A site that mixes greasy side chains with acidic loops poses a double problem: a binder has to cover the first without stranding the charges of the second away from water. Here that site belongs to a transglutaminase domain-containing protein from Bacillota, and the binder is a nanobody. All structures and effects on binding come from computational prediction, not laboratory measurement.

The target sequence: MLKTQAAQMGTINKAKYIHDFLINMLEHSDMSDPVKYNALQTMSAKTGVCNVYTTLFCIFSRYCGLNTGTVVYDMKDLDMKHCYNTIIMDNGEERCIDVFWDDLAGYDKYFLETKEANAISHTKR

The starting nanobody: QVQLVESGGGLVQAGGSLRLSCAASESTISRYSMGWFRQAPGPEREFVATIGRFGGTTYYRNSVKGRFTISRDNAKNTVYLQMNNMKPEDTAVYYCAAARSIRALIFGFGIYWGQGTQVTVSS

Computed backbone of the complex, before any changes:
Amino acid sequence: MLKTQAAQMGTINKAKYIHDFLINMLEHSDMSDPVKYNALQTMSAKTGVCNVYTTLFCIFSRYCGLNTGTVVYDMKDLDMKHCYNTIIMDNGEERCIDVFWDDLAGYDKYFLETKEANAISHTKR
Amino acid sequence: QVQLVESGGGLVQAGGSLRLSCAASESTISRYSMGWFRQAPGPEREFVATIGRFGGTTYYRNSVKGRFTISRDNAKNTVYLQMNNMKPEDTAVYYCAAARSIRALIFGFGIYWGQGTQVTVSS
Repeated sequence: MLKTQAAQMGTINKAKYIHDFLINMLEHSDMSDPVKYNALQTMSAKTGVCNVYTTLFCIFSRYCGLNTGTVVYDMKDLDMKHCYNTIIMDNGEERCIDVFWDDLAGYDKYFLETKEANAISHTKR
Repeated sequence: QVQLVESGGGLVQAGGSLRLSCAASESTISRYSMGWFRQAPGPEREFVATIGRFGGTTYYRNSVKGRFTISRDNAKNTVYLQMNNMKPEDTAVYYCAAARSIRALIFGFGIYWGQGTQVTVSS
């Protein structure tokens, strides 16, 4: 099972497994899919599908004993939010993981970025 | 492999209107989310508007909401940007764009770009 396999892995291997698991399991699509109008659906429309990726990553990773969190920010000049995950590595260093952007990019471009690299990549667009 | 060609750019007085068109060739736009970006003097293209594959979902840059309308006609393989109540700050080269999703357009992944059309708004 996912939990058991992850528990026997090091921090990097657990994070990578969950990252890849989510990319393979989740589909992202336009907000015109059958999401209906209620408070939860309105919040998802503002953050987009990225909140599904970050929430599940946080849930699965914390269940596997990883020290993870989320960051949510408002995009400039667009009524939309983006979100990604953070992780405290074994040496105490904080790293950033953007599973949704890796799904869009098609490779591990935003996996375990330093805070400095993440600030550059996530400043805007 | 989609090729995009913009048209309808030009000079307009402040408060006026322009309609941009973007025709696709060699590929149907029905599989793509479509968008418009613009670039004033400076290094970056800024997002203007996007429309989903089925036309039901749109997003606009806050500064153009209520003034600009994106639409698409998949039968004509064309996307439009109706620009009303134009302001000097709307002056830019406007680019049509296609990608697999609205989020891919907004975040800049896998975008097919047009060549651009100049829009100039005089006072």

Numbering runs sequentially along each chain, following no antibody scheme. The nanobody's CDR3 loop lies against the target's Met80, Phe100, Trp101 and Leu104, while its framework meets the target's Asp77 and Leu78. Each mutant is compared with the parent sequence, meaning the best design so far.

Is Ser33Asn, in CDR1, favourable or unfavourable for binding? It is predicted to be unfavourable. Serine hydrogen-bonds to the target's Asp30, whereas the longer asparagine finds no steady partner. The nanobody shifts, and new hydrogen bonds elsewhere apparently fail to compensate.

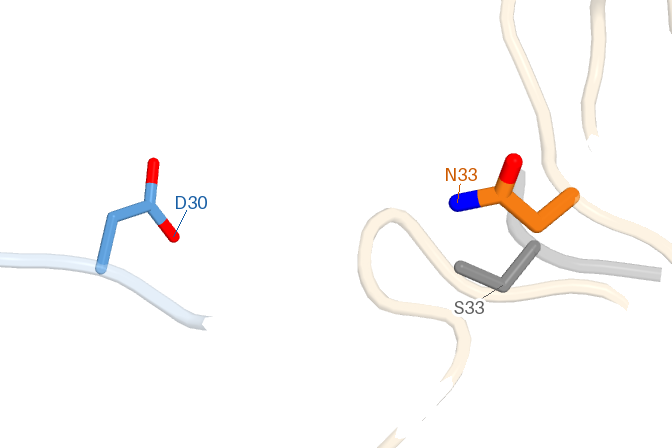
Ser33Asn beside the target's Asp30, with the old side chain gray, the new one orange and the target blue. Only one of the repeated predictions is pictured each time, with dashes for its possible hydrogen bonds; some don't hold up in repeat predictions, and the text doesn't count them.

Would Ala104Ile, in CDR3, leave binding unaffected? No, predicted binding drops sharply. Alanine only grazes the target's Leu104, and with isoleucine the nanobody cannot be placed reliably. A side chain branched so near the backbone may fit poorly here.

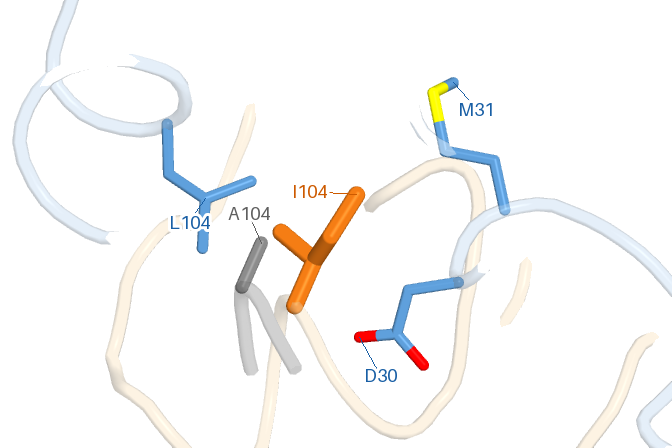
Ala104Ile with the target's Asp30, Met31 and Leu104.

How would Arg103Lys, in CDR3, change the interaction? It is expected to weaken it. Both side chains are positive and rest against the target's Met80 and Phe100, so the contacts do not explain the loss.

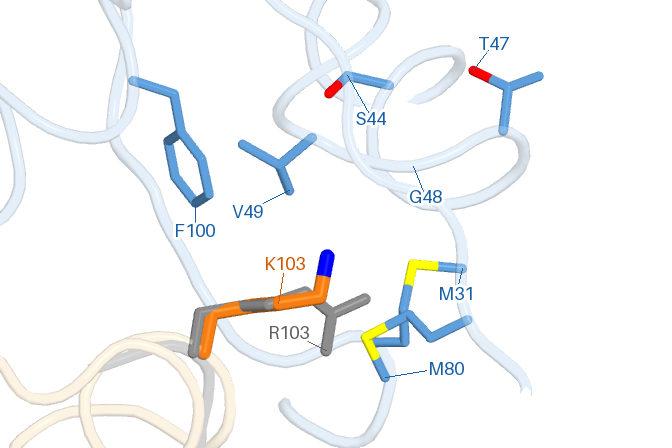
Arg103Lys with the target's Val49, Met80 and Phe100.

Do the CDR3 replacements Arg100His, Arg103Phe and Phe107Met together compromise binding? Yes, severely, in the prediction. Position 100 loses its hydrogen bond to the target's His28, although Phe103 keeps arginine's contacts. Phe107 touches the target's Met75, His82, Phe100 and Trp101, of which methionine retains only Trp101. Losing that ring is a plausible cause, but no replacement can be singled out.

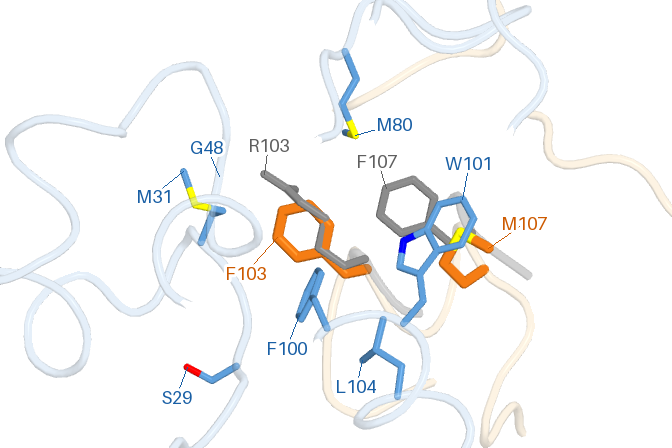
Arg103Phe and Phe107Met with the target's Met80, Phe100 and Trp101.

Does Thr57Trp, in CDR2, help or hinder binding? It is computed to hinder it greatly. Threonine nestles against the target's Met31 and Ser32, hydrogen-bonding to the latter's backbone. Tryptophan yields no dependable complex, perhaps because it removes the hydroxyl and demands much more room.

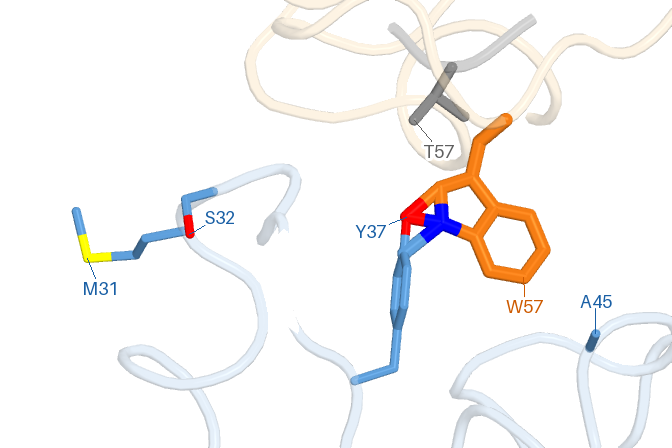
Thr57Trp with the target's Met31, Ser32 and Tyr37.

Is it true that Phe54Tyr and Tyr59Asn in CDR2, with Gly108Lys in CDR3, leave binding unaffected? No, modelled binding falls steeply. In the parent sequence, Tyr59 leans on the target's Met80, while the other two contribute little contact. The mutant has no trustworthy placement, so the cause remains open.

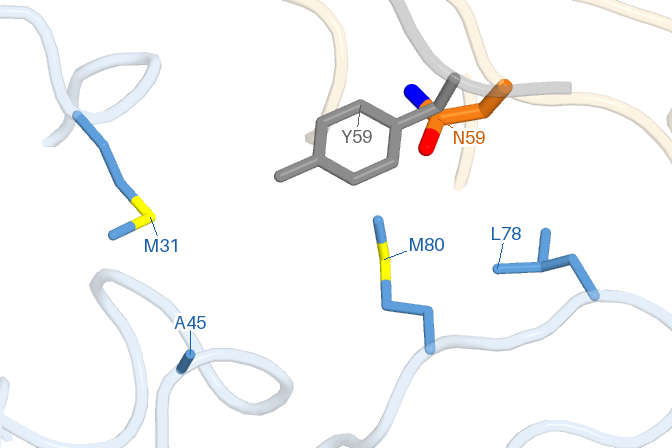
Tyr59Asn with the target's Leu78 and Met80.

What would Phe109Tyr, in CDR3, do to the interaction? It is predicted to weaken it drastically. Phenylalanine sits among the target's Trp101, Leu104, Ala105 and Tyr110, and one added hydroxyl leaves the binding arrangement uncertain. Burying a polar group without a partner is costly, which may be the trouble here.

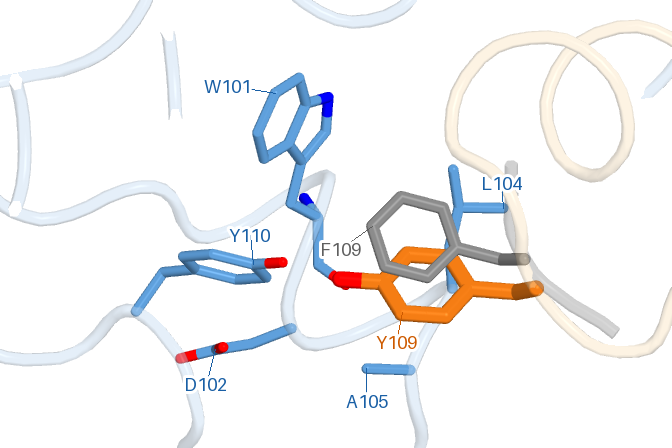
Phe109Tyr laid onto the earlier design's pose, with the target's Trp101, Leu104, Ala105 and Tyr110.

Is binding compromised by Arg103Val, Phe107Ala and Gly108Trp, all in CDR3? Yes, predicted binding suffers badly, and no convincing complex emerges. Two large side chains that cover the target's Phe100 shrink, while a flexible glycine becomes bulky. Any of these could be responsible.

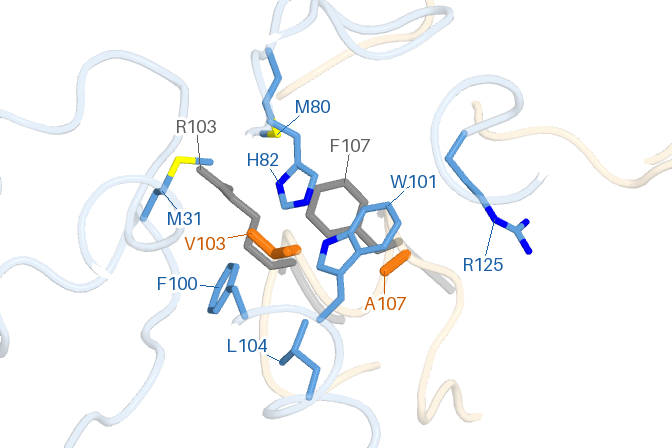
Arg103Val and Phe107Ala with the target's Met80, His82, Phe100 and Trp101.

Is Arg103Tyr favourable or unfavourable? It is predicted to be favourable, and this mutant becomes the parent sequence. Arginine touches the target's Met80 and Phe100; tyrosine keeps Phe100 and reaches the target's Tyr37, Val49 and Leu104. An uncharged ring probably suits this nonpolar patch better. The nanobody's Phe54 and Phe107 also gain contact with the target's Pro34 and Leu104, respectively.

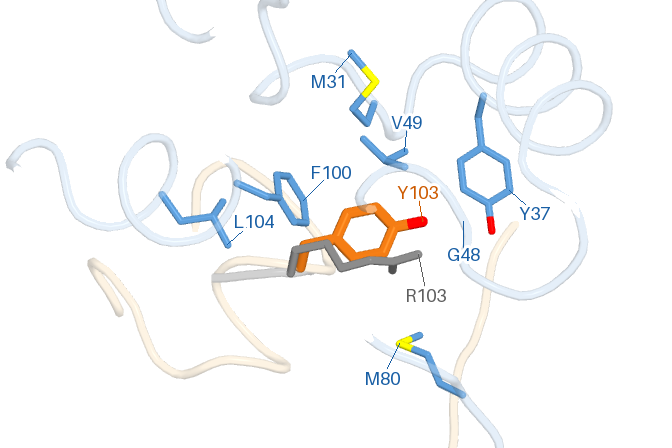
Arg103Tyr with the target's Tyr37, Val49, Phe100 and Leu104.

Would Phe54Ile, in CDR2, leave binding unaffected? Yes, computed binding is essentially unchanged, and the parent sequence stays. Phenylalanine spans the target's Ser32, Asp33 and Pro34, while isoleucine reaches only Ser32. A new salt bridge from the nanobody's Arg53 to the target's Asp33 may offset the loss.

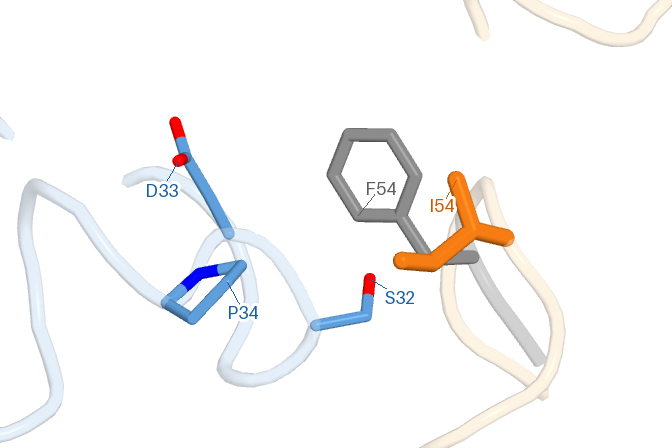
Phe54Ile with the target's Ser32, Asp33 and Pro34.

How would Ile102Val, Ala104Gln and Gly110Arg, in CDR3, change the interaction? They are predicted to strengthen it, and all three enter the parent sequence. Where alanine only brushes the target's Leu104, glutamine lies against it and hydrogen-bonds to its backbone. Unlike isoleucine, glutamine is unbranched near its base and has a polar tip, which may explain the fit. Arg110 adds contact with the target's Ala105, while position 102 has no steady partner before or after. The credit belongs to the set.

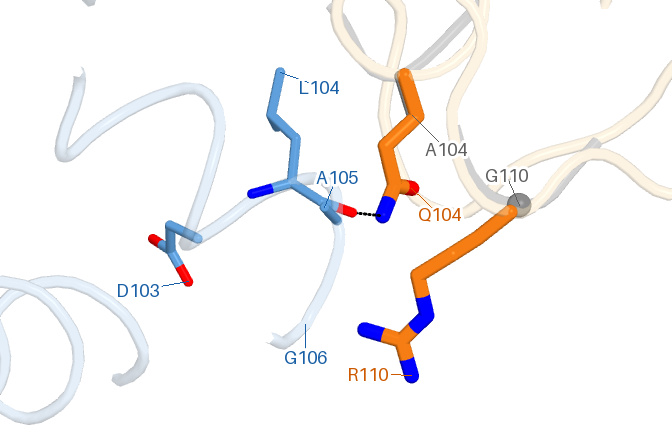
Gly110Arg and Ala104Gln with the target's Leu104 and Ala105.

Do Ser33Gln, Phe54Tyr and Phe109Thr, one in each CDR, compromise binding? Yes, modelled binding is far poorer, with no reliable placement. By now Ser33 lacks a steady contact, and Phe54 touches the target's Pro34. Taking Phe109's ring away from the target's Trp101 and its neighbours seems the likeliest cause, though that replacement is not tested alone.

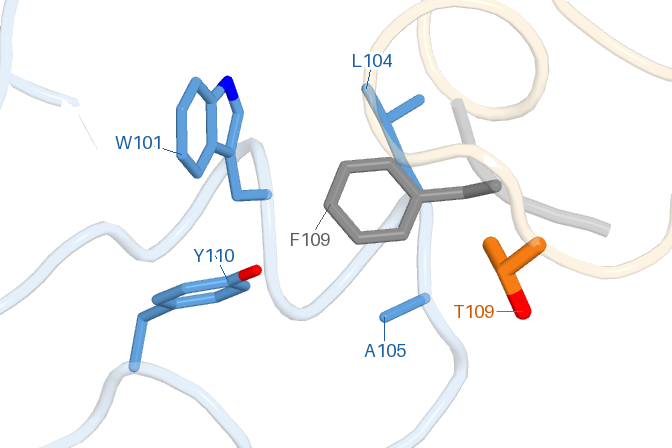
Phe109Thr laid onto the earlier design's pose, with the target's Trp101, Leu104, Ala105 and Tyr110.

Does Ile106Gln, in CDR3, favour or disfavour binding? It strongly disfavours it in the prediction. Isoleucine presses against the target's Leu78 and Met80, but glutamine merely skims Met80, and the nanobody's Asn62, Tyr103 and Phe107 lose contacts too. An amide probably makes a poor partner for these greasy side chains.

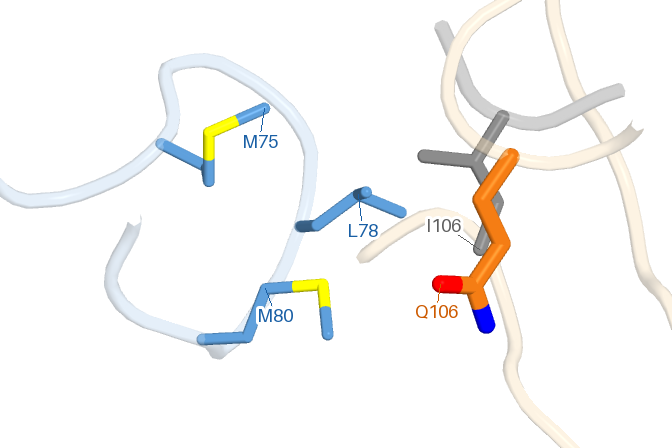
Ile106Gln with the target's Met75, Leu78 and Met80.

Is binding unaffected by Thr57Tyr, Tyr103Met and Ile106Met together? No, it is expected to drop heavily. Tyr57 reaches the target's Gln41, but the new methionines at 103 and 106 let go of the target's Met80 and Leu78, respectively. The nanobody shifts, and its Arg61 loses a salt bridge to the target's Asp77. Flexible methionines may anchor the loop less firmly, though the three effects cannot be separated.

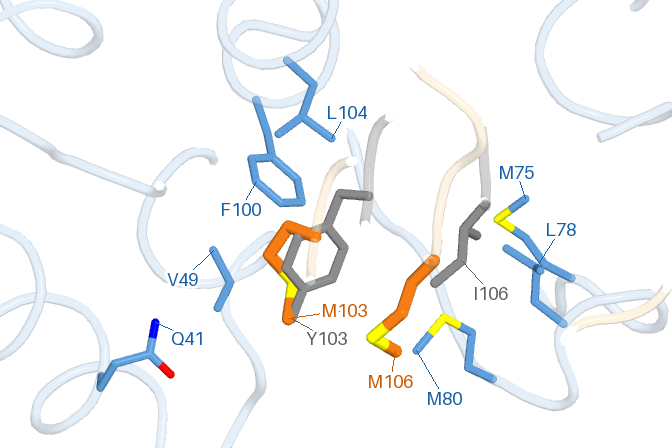
Tyr103Met and Ile106Met with the target's Val49, Leu78, Met80 and Phe100.

How would Val102Asn, in CDR3, alter the interaction? The prediction suggests little change, so the parent sequence keeps valine. Neither side chain holds a steady contact, which probably explains the tolerance. The nanobody's Ser101 and Gln104 pick up the target's His28, while its Tyr103 loses the target's Met80.

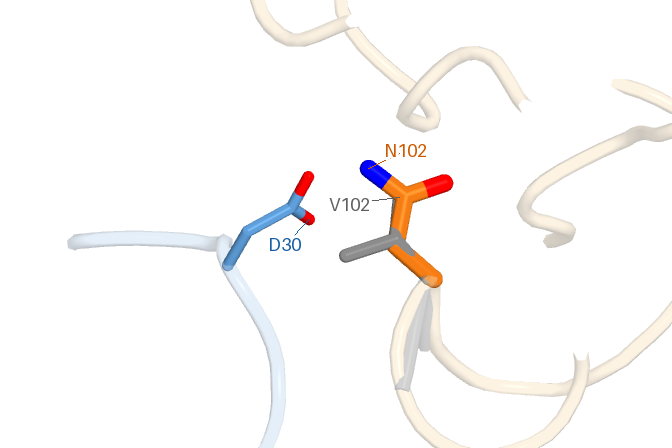
Val102Asn with the target's Asp30.

The best design overall carries Ile102Val, Arg103Tyr, Ala104Gln and Gly110Arg. It is predicted to bind far better than the starting nanobody, through a confidently modelled interface.

Its sequence: QVQLVESGGGLVQAGGSLRLSCAASESTISRYSMGWFRQAPGPEREFVATIGRFGGTTYYRNSVKGRFTISRDNAKNTVYLQMNNMKPEDTAVYYCAAARSVYQLIFGFRIYWGQGTQVTVSS

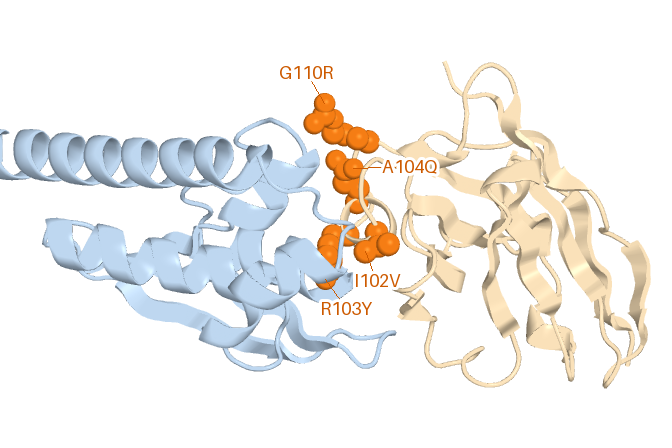
The final complex, with the target pale blue, the nanobody pale orange and side chains that differ from the start as orange spheres.

For this target, the predictions favour a CDR3 with a hydrophobic, largely aromatic face. Tyr103 covers the target's Val49 and Phe100, Ile106 meets its Leu78 and Met80, and Phe107 and Phe109 share its Trp101 and Leu104. The evidence for Phe107 is less direct, since it changes only alongside other residues. Beside this core, Gln104 and Arg110 are favoured as part of a set, extending contact to the target's Leu104 and Ala105.

Polar side chains answer the acidic loops: the nanobody's Arg53 pairs with the target's Asp30, and its Arg61 and Asn62 hold the target's Asp77. Nanobody position 54 tolerates isoleucine, and 102 tolerates asparagine. The predictions argue against added polarity at 106 or 109, lysine at 103, isoleucine at 104, asparagine at 33 and a bulky ring at 57.